# Nanobody substitutions against a peptidase propeptide and YPEB domain-containing protein

The target is a peptidase propeptide and YPEB domain-containing protein from Gammaproteobacteria.

Target sequence: MIRKALTIFTLLFLFQAPNALAHGGGHGPIDEGQARALAADVTHQFADSDPGLGFGTLAASWKEIDPEAVKMHVKGAGYYIVSLENKTEGKTLYILMSATGSVFDANFTGEFPKVK

Starting nanobody, numbered sequentially along the chain: QVQLVESGGGSVQAGGSLRLSCAASGSTSSIKTMGWFRQAPGKEREGVAALRTGDGSTYYADSVKGRFTVSLDNAKNTVYLQMNSLKPEDTALYYCAATGINLESPKFRSLYKYWGQGTQVTVSA

Structure prediction before any mutation:
Amino acid sequence: MIRKALTIFTLLFLFQAPNALAHGGGHGPIDEGQARALAADVTHQFADSDPGLGFGTLAASWKEIDPEAVKMHVKGAGYYIVSLENKTEGKTLYILMSATGSVFDANFTGEFPKVK
Amino acid sequence: QVQLVESGGGSVQAGGSLRLSCAASGSTSSIKTMGWFRQAPGKEREGVAALRTGDGSTYYADSVKGRFTVSLDNAKNTVYLQMNSLKPEDTALYYCAATGINLESPKFRSLYKYWGQGTQVTVSA
Repeated sequence: MIRKALTIFTLLFLFQAPNALAHGGGHGPIDEGQARALAADVTHQFADSDPGLGFGTLAASWKEIDPEAVKMHVKGAGYYIVSLENKTEGKTLYILMSATGSVFDANFTGEFPKVK
Repeated sequence: QVQLVESGGGSVQAGGSLRLSCAASGSTSSIKTMGWFRQAPGKEREGVAALRTGDGSTYYADSVKGRFTVSLDNAKNTVYLQMNSLKPEDTALYYCAATGINLESPKFRSLYKYWGQGTQVTVSA
């Protein structure tokens, strides 16, 4: 389990400047590849156990989202919303994060009061 | 390879105060967020407070805002939860937790990798 998460993380970092996430808050915004990698990692963990957000533990299919289905939905002023489309479940998960890589919230609508 | 040890739990009358401590040891440089969770009998474990270690930002559940304060002593690798104006509904097993992900919410129970054993807080009417 830990080795699979590390493998996914390593592949994304090799593609997207692998050391930048370790310093995400130090020198400005994380890039889009890093944002998508963080969202995928968070979603994987939501499928490992209940995040306490009111929707329970995500189905196991959320651990195997096609990387092409992980998209920068919104690039806002100082924040990103990343979407993950799960065709198996017929749902899209949205992760709200700061542009420096801090996770704020997640839902299935993509609408967040904090950034209206 | 992070170990978390809570202390400071106990019994107190409503209106009283307690201060919980959580000492972190091991590979603590990897920790980006420390959190406090609680679980009352028959209820789910819920987030109470979170603190980002990099900038000291703090976040609270609505039920404890204004009464609880989370703080960090970097020199001791110890996070504290000061609990004031305690109510019977604050009775729970309190857990310290840590994650390598920066968070801006006391939620996201599943994103915390390391957990303490818990310390009991009992608030009598």

Every structure and binding effect described here is predicted by computation, and none is measured.

## Ser110Thr

The binder's Ser110, in CDR3, lies against target Ser49 and Pro51 and hydrogen-bonds to the backbone of Ser49. Threonine keeps the hydroxyl and adds a methyl group.

The variant underperforms the starting design in silico and is dropped. It has no reliable modelled pose, so its contacts are unknown. A branch so near the backbone may be hard to accommodate against this target loop.

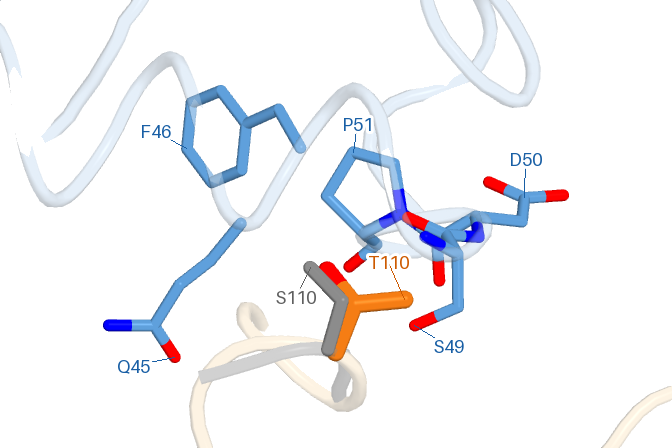
Ser110Thr laid onto the earlier pose near target Ser49 and Pro51, with the old side chain gray, the new one orange and target residues blue. The close-ups each come from a single predicted structure, whose polar contacts are dashed; some don't hold up in repeat predictions, and the text doesn't count them.

## Asn102Ser

The binder's Asn102, also in CDR3, rests against the target's Ser102 and forms a backbone-to-backbone hydrogen bond with target Val103, on a strand.

With serine here, the variant outperforms the starting design in silico by a wide margin and becomes the best design so far. The new residue keeps those contacts and adds a hydrogen bond to the target's Ser102. A short polar side chain probably fits more easily where the backbones meet.

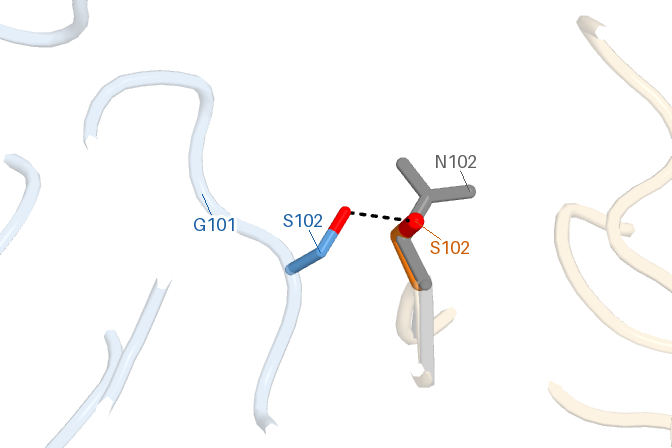
The binder's Asn102Ser beside target Gly101 and Ser102.

## Leu103Lys/Arg109Leu

In CDR3, the binder's Leu103 only grazes target Val103. Its Arg109 forms a salt bridge with target Asp50 and a backbone hydrogen bond with Pro51.

In silico, the pair badly underperforms the best design so far and cannot be placed with confidence. Leucine cannot form the salt bridge, and lysine brings charge near a hydrophobic valine. Either could be responsible, and neither is kept.

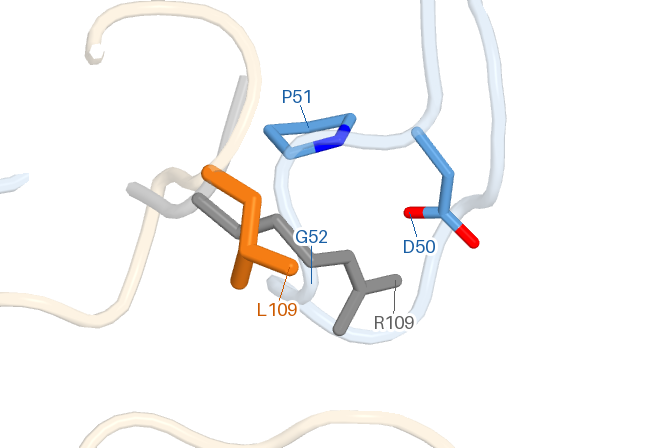
Arg109Leu laid onto the earlier pose beside target Asp50, Pro51 and Gly52.

## Ser105Arg

The binder's Ser105, in CDR3, makes only slight contact with target Phe104. Arginine is much longer and positively charged.

This variant underperforms in silico and is set aside. Yet Arg105 lies against target Phe104 and forms a salt bridge with Asp105, while the binder's Leu103 settles against target Val103. These gains do not explain the result: added contacts need not make a better design.

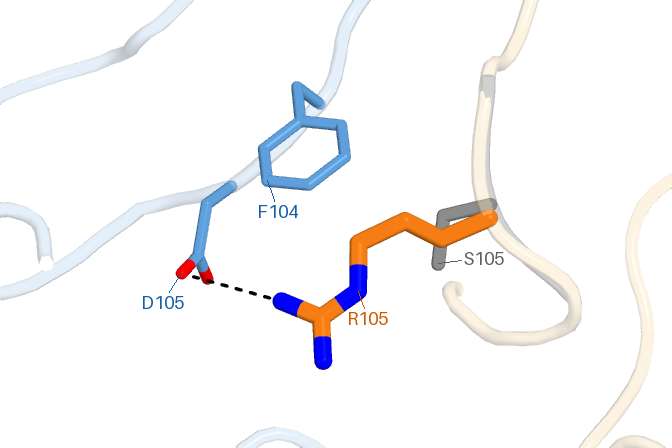
Ser105Arg near target Phe104 and Asp105, with the old binder laid onto the new pose.

## Ile101Met/Leu111Ile

Both positions are in CDR3. The binder's Ile101 brushes target Leu38, Asp41, Val42, Gln45 and Val103, while its Leu111 sits against helix residues Val42, Gln45 and Phe46.

The variant underperforms heavily in silico, with no dependable pose, and is discarded. Both substitutions preserve hydrophobicity, which suggests that shape matters. Isoleucine branches closer to the backbone than leucine and may meet the helix poorly, although the methionine could equally be at fault.

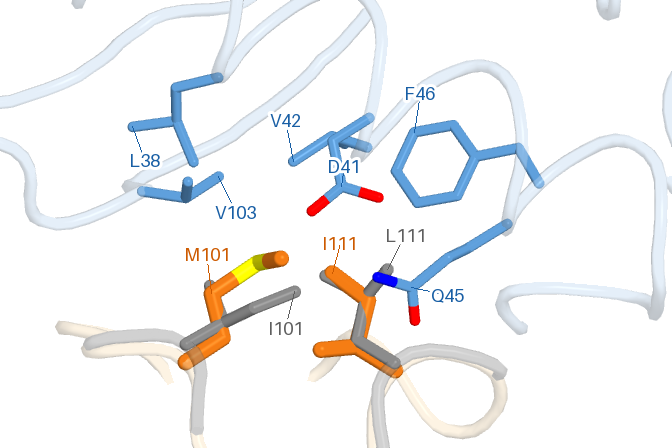
Ile101Met/Leu111Ile with target Leu38, Asp41, Val42, Gln45, Phe46 and Val103.

## Ser102Asn/Leu111Phe

The binder's Ser102, hydrogen-bonded to target Ser102 and Val103, returns to asparagine. Its Leu111, against target Val42, Gln45 and Phe46, becomes aromatic.

The result is severe underperformance in silico and an uncertain pose, so the pair is rejected. Undoing Asn102Ser probably accounts for some of the loss. The starting design has a defined pose with asparagine, however, so the phenylalanine may also crowd the helix.

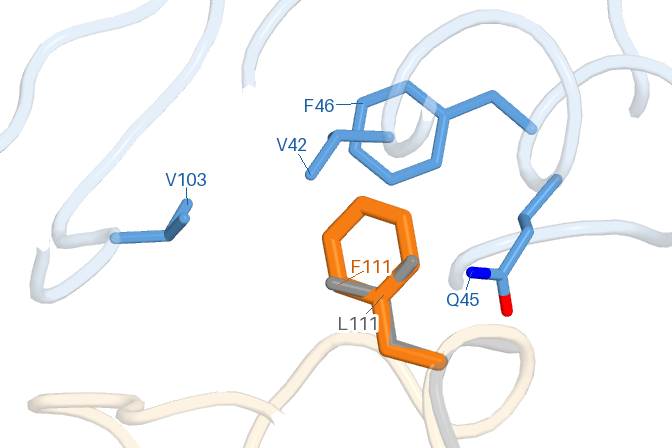
Leu111Phe laid onto the earlier pose among target Val42, Gln45, Phe46 and Val103.

## Phe108Trp

The binder's Phe108, in CDR3, nestles among target Phe46, Leu53, Val103, Phe104 and Asp105, where helix, loop and strand come together.

Tryptophan at this position greatly underperforms phenylalanine in silico and is not retained. No trustworthy pose emerges. Since this is the only substitution, the loss belongs to it, and the likely reason is that the larger indole ring exceeds the space in this mostly hydrophobic site.

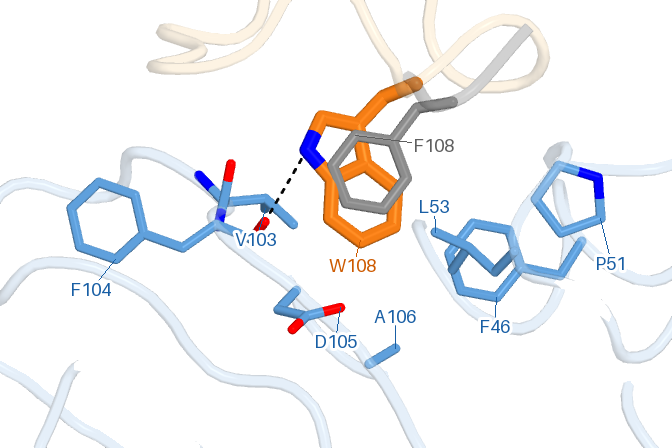
Phe108Trp among target Phe46, Leu53, Val103, Phe104 and Asp105.

## Ser105Thr/Leu111Asp

The binder's Ser105, which grazes target Phe104, gains a methyl group. Its Leu111, in contact with target Val42, Gln45 and Phe46, becomes acidic.

Together they underperform sharply in silico, leave the pose unresolved and are abandoned. Aspartate is the stronger suspect, because burying a carboxylate against valine and phenylalanine costs favorable interactions with water. The threonine's share cannot be separated.

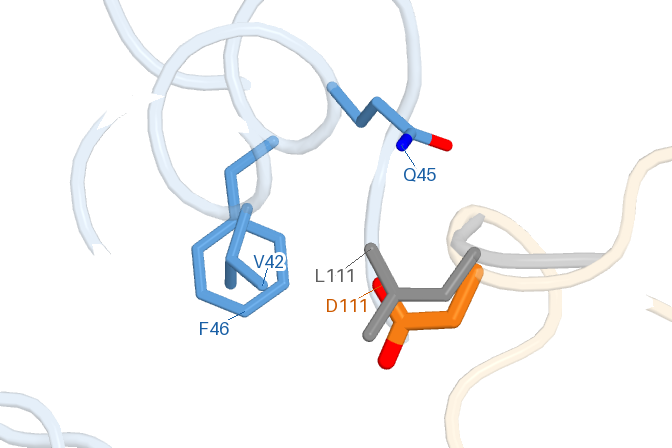
Leu111Asp laid onto the earlier pose by target Val42, Gln45 and Phe46.

## Ser110Leu

In the best design so far, the binder's Ser110 rests against target Ser49 and Pro51. Leucine replaces its hydroxyl with a larger hydrophobic group.

In silico, this variant underperforms by a long way, so serine stays. The model offers no reliable pose. Leucine might in principle pack well against a proline, but this result and Ser110Thr both suggest that there is little spare room.

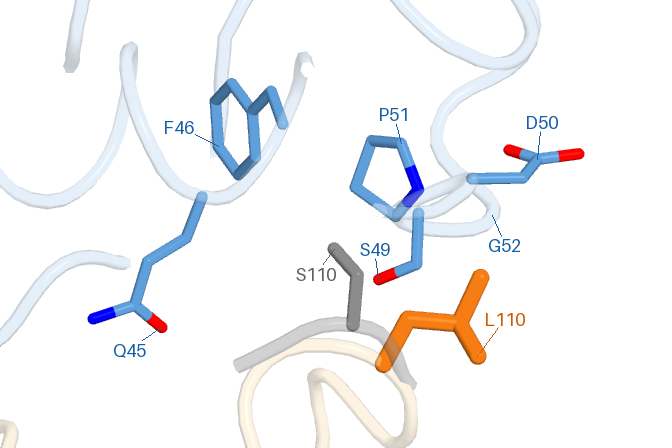
Ser110Leu beside target Ser49, Asp50, Pro51 and Gly52.

## Arg52Lys/Phe108His

The binder's Arg52, in CDR2, hydrogen-bonds to target Ser102. Its Phe108 contacts target Phe46, Leu53, Val103, Phe104 and Asp105.

The pair strongly underperforms in silico and is not carried forward. The pose shifts, with Lys52 keeping the hydrogen bond. His108 touches target Leu53 and Asp105 and hydrogen-bonds to the backbone of Phe104, but loses Phe46 and Val103. That loss of hydrophobic contact is the likelier cause, though the substitutions are not tested apart.

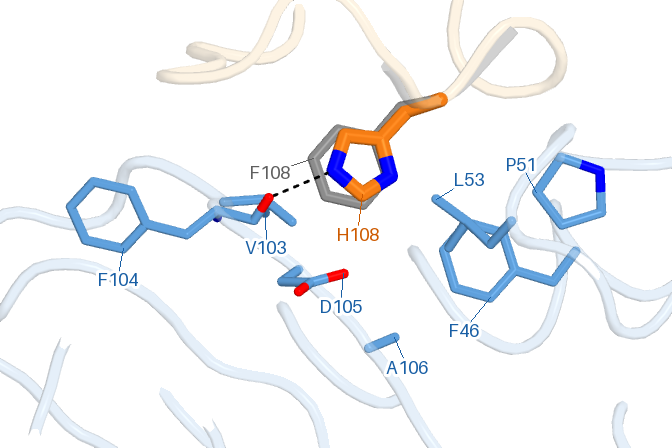
Phe108His near target Phe46, Leu53, Val103, Phe104 and Asp105, with the old binder laid onto the new pose.

## Ser110Tyr

Tyrosine puts a hydroxyl-bearing ring in place of the binder's Ser110, which contacts target Ser49 and Pro51.

A large underperformance follows in silico, without a credible pose, and the variant is dropped. Like threonine, tyrosine offers a hydroxyl, so that group alone is evidently insufficient. The simplest inference is that this position needs a small side chain.

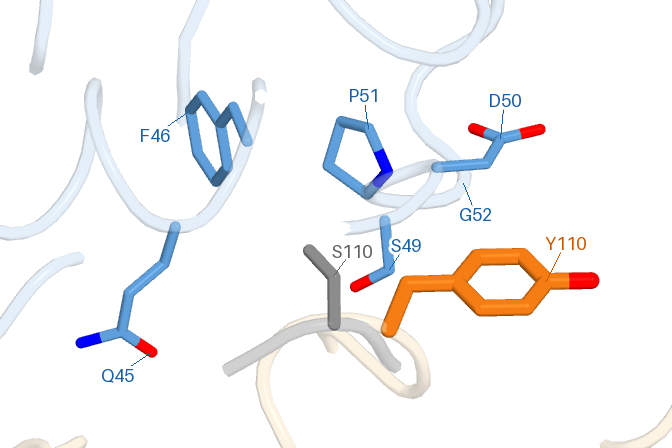
Ser110Tyr beside target Ser49, Asp50, Pro51 and Gly52.

## Ile101Leu/Ser110Thr

The binder's Ile101, lightly touching the target helix from Leu38 to Gln45 as well as Val103, becomes leucine. Its Ser110, against target Ser49 and Pro51, becomes threonine.

This combination underperforms the best design so far by a wide margin in silico and is rejected. Its pose is undetermined. Ser110Thr is already unfavorable alone, so the result says little about Leu101.

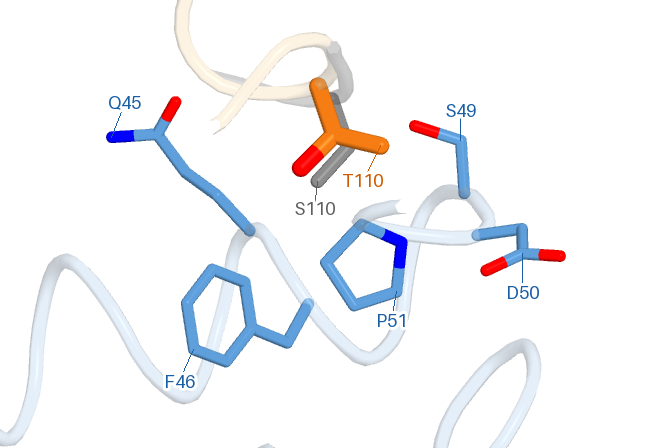
Ser110Thr with target Gln45, Phe46, Ser49, Asp50 and Pro51.

## Glu104Asn/Ser110Thr

The binder's Glu104, in CDR3, lies against target Ser102 and Phe104 and shares a backbone hydrogen bond with Val103. It becomes shorter and neutral, while the binder's Ser110, beside target Ser49 and Pro51, again becomes threonine.

The variant underperforms steeply in silico, lacks a convincing pose and is discarded. Asparagine may cover less of the strand, but the accompanying threonine prevents a firm conclusion.

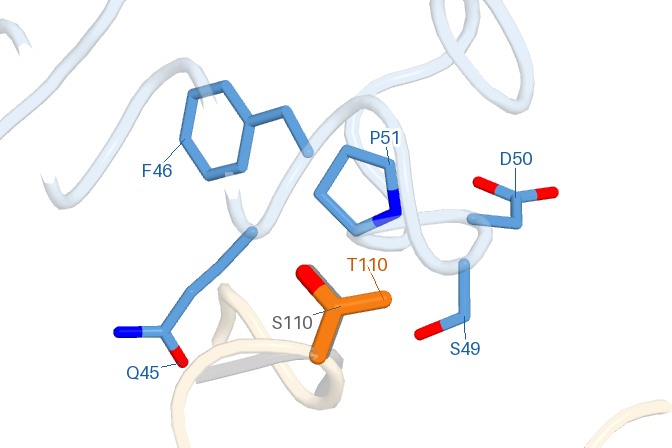
Ser110Thr laid onto the earlier pose near target Ser49, Asp50 and Pro51.

## Arg109Val/Leu111Ala

The binder's Arg109 has its salt bridge to target Asp50 and its backbone bond to Pro51. Its Leu111 covers target Val42, Gln45 and Phe46. Both become smaller.

In silico, the pair underperforms drastically, and neither substitution is kept. Although no pose can be trusted, valine cannot pair with an acid and alanine offers little hydrophobic surface. The variant plausibly weakens its hold on both loop and helix.

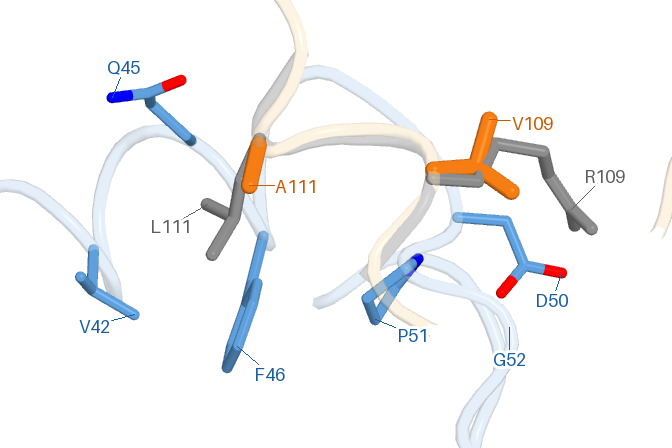
Arg109Val/Leu111Ala laid onto the earlier pose by target Val42, Gln45, Phe46, Asp50 and Pro51.

## Ile101Leu/Phe108Leu

The binder's Ile101 skims target Leu38, Asp41, Val42, Gln45 and Val103. Its Phe108 sits among target Phe46, Leu53, Val103, Phe104 and Asp105. Both become leucine.

The variant outperforms in silico and, still carrying Asn102Ser, becomes the best design so far. The pose shifts, and Leu101 only grazes the helix. Leu108 gives up target Phe104 and Asp105, keeps Phe46, Leu53 and Val103, and gains a backbone hydrogen bond with Pro51. Elsewhere, the binder's Leu103 meets target Val103, its Glu104 hydrogen-bonds to target Ser102, and its Arg109 rests against target Pro51.

A smaller hydrophobic residue at 108 may let CDR3 seat more closely, but neither substitution can be credited alone.

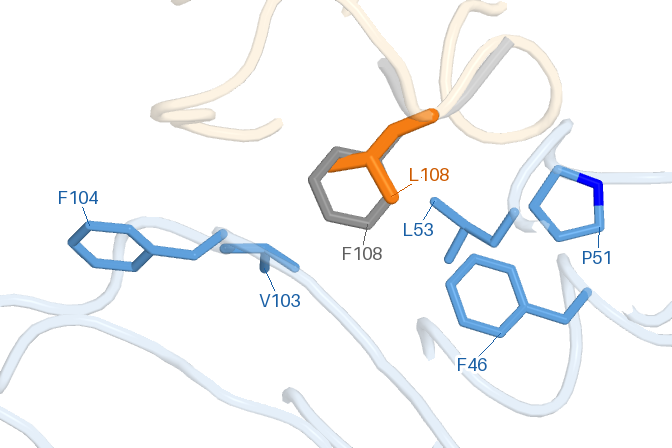
Phe108Leu among target Phe46, Pro51, Leu53, Val103 and Phe104, with the old binder laid onto the new pose.

## Arg52Ser/Leu103Ile

The binder's Arg52 hydrogen-bonds from CDR2 to target Ser102, and its Leu103 now lies against target Val103.

This pair outperforms the best design so far in silico and is adopted. The pose shifts again: Ser52 has no stable target contact, Ile103 only brushes target Val103, and the binder's Ser102 loses its hydrogen bond to the target's Ser102. The binder's Leu111, however, now reaches target Val103. Better seating of that leucine might offset the losses, but the contacts do not clearly explain the gain or assign it to either substitution.

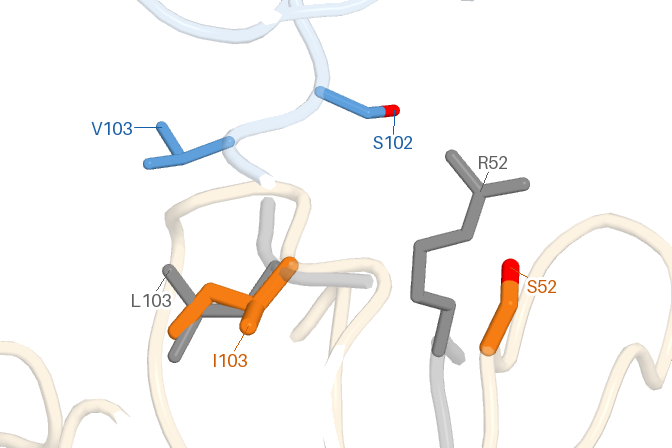
Arg52Ser/Leu103Ile with target Ser102 and Val103.

## Gly100His/Leu108Arg

The binder's Gly100, in CDR3, has no lasting target contact. Its Leu108 contacts target Phe46, Leu53 and Val103 and forms a backbone hydrogen bond with Pro51.

The variant underperforms markedly in silico, cannot be reliably positioned and is dropped. Arginine would bring a long, charged side chain into a hydrophobic site. Replacing glycine could also restrict the shape of CDR3, so the cause remains uncertain.

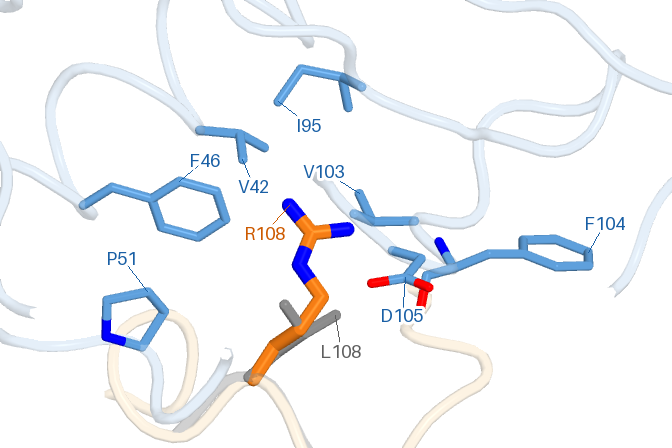
Leu108Arg laid onto the earlier pose among target Val42, Phe46, Pro51, Ile95 and Val103.

## Leu101Asn/Ser102His

The binder's Leu101 lightly touches target Leu38, Asp41 and Gln45. Its Ser102 rests against the target's Ser102 and keeps the backbone bond with Val103.

In silico, these substitutions underperform by a large margin and are not kept. Asn101 hydrogen-bonds to target Gln45, while His102 retains serine's contacts and adds target His27. The contacts do not account for the loss, though a preference for small size at 102 would fit the asparagine results too.

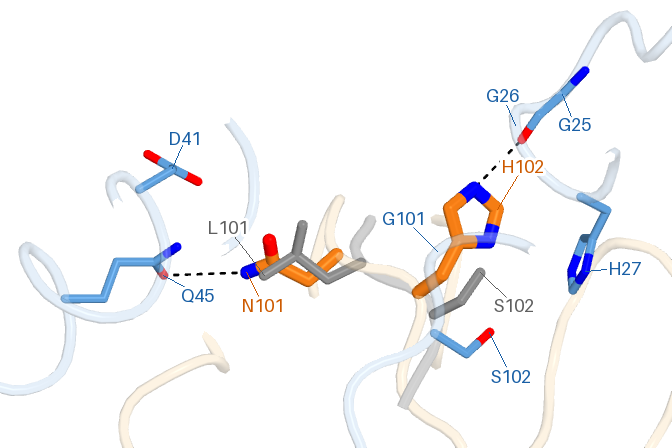
Leu101Asn/Ser102His near target His27, Asp41, Gln45, Gly101 and Ser102.

## The resulting design

The best design overall carries Arg52Ser/Ile101Leu/Asn102Ser/Leu103Ile/Phe108Leu. It far outperforms the starting nanobody in silico, and its interface is predicted with confidence.

Final sequence: QVQLVESGGGSVQAGGSLRLSCAASGSTSSIKTMGWFRQAPGKEREGVAALSTGDGSTYYADSVKGRFTVSLDNAKNTVYLQMNSLKPEDTALYYCAATGLSIESPKLRSLYKYWGQGTQVTVSA

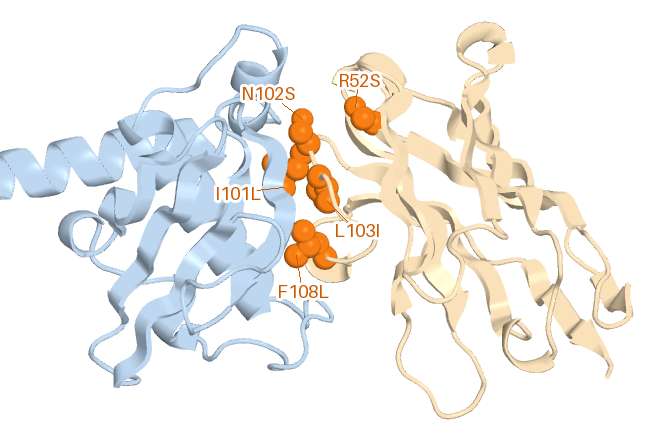
The whole final complex, with the target pale blue, the binder pale orange and side chains that differ from the start as orange spheres.

## What this target wants from a binder

The predictions favor an interface carried by CDR3. Along the target's strand, the binder's Ser102 and Glu104 form backbone hydrogen bonds with Val103, and Glu104 also hydrogen-bonds to target Ser102. Serine at binder position 102 is the only improvement isolated to one substitution, and its small size may matter more than its side-chain hydrogen bond, which the final design lacks.

The hydrophobic surface of target Val42, Phe46, Leu53 and Val103 favors moderately sized nonpolar partners. Leucine serves at binder position 108, where phenylalanine is also tolerated, and at 111, where every replacement, always paired with another substitution, fares far worse.

At the target's loop, the predictions favor binder Arg109 opposite Asp50, although it too is only replaced in combinations, and a small Ser110 against Ser49 and Pro51. The binder's Lys107 contacts target Leu53 but is never varied.

The predictions argue against extra bulk at binder position 110, tryptophan at 108 and arginine at 105 and, less directly, against polar or charged residues at 108 and 111. Here they appear to reward a close fit of CDR3 more than additional polar contacts.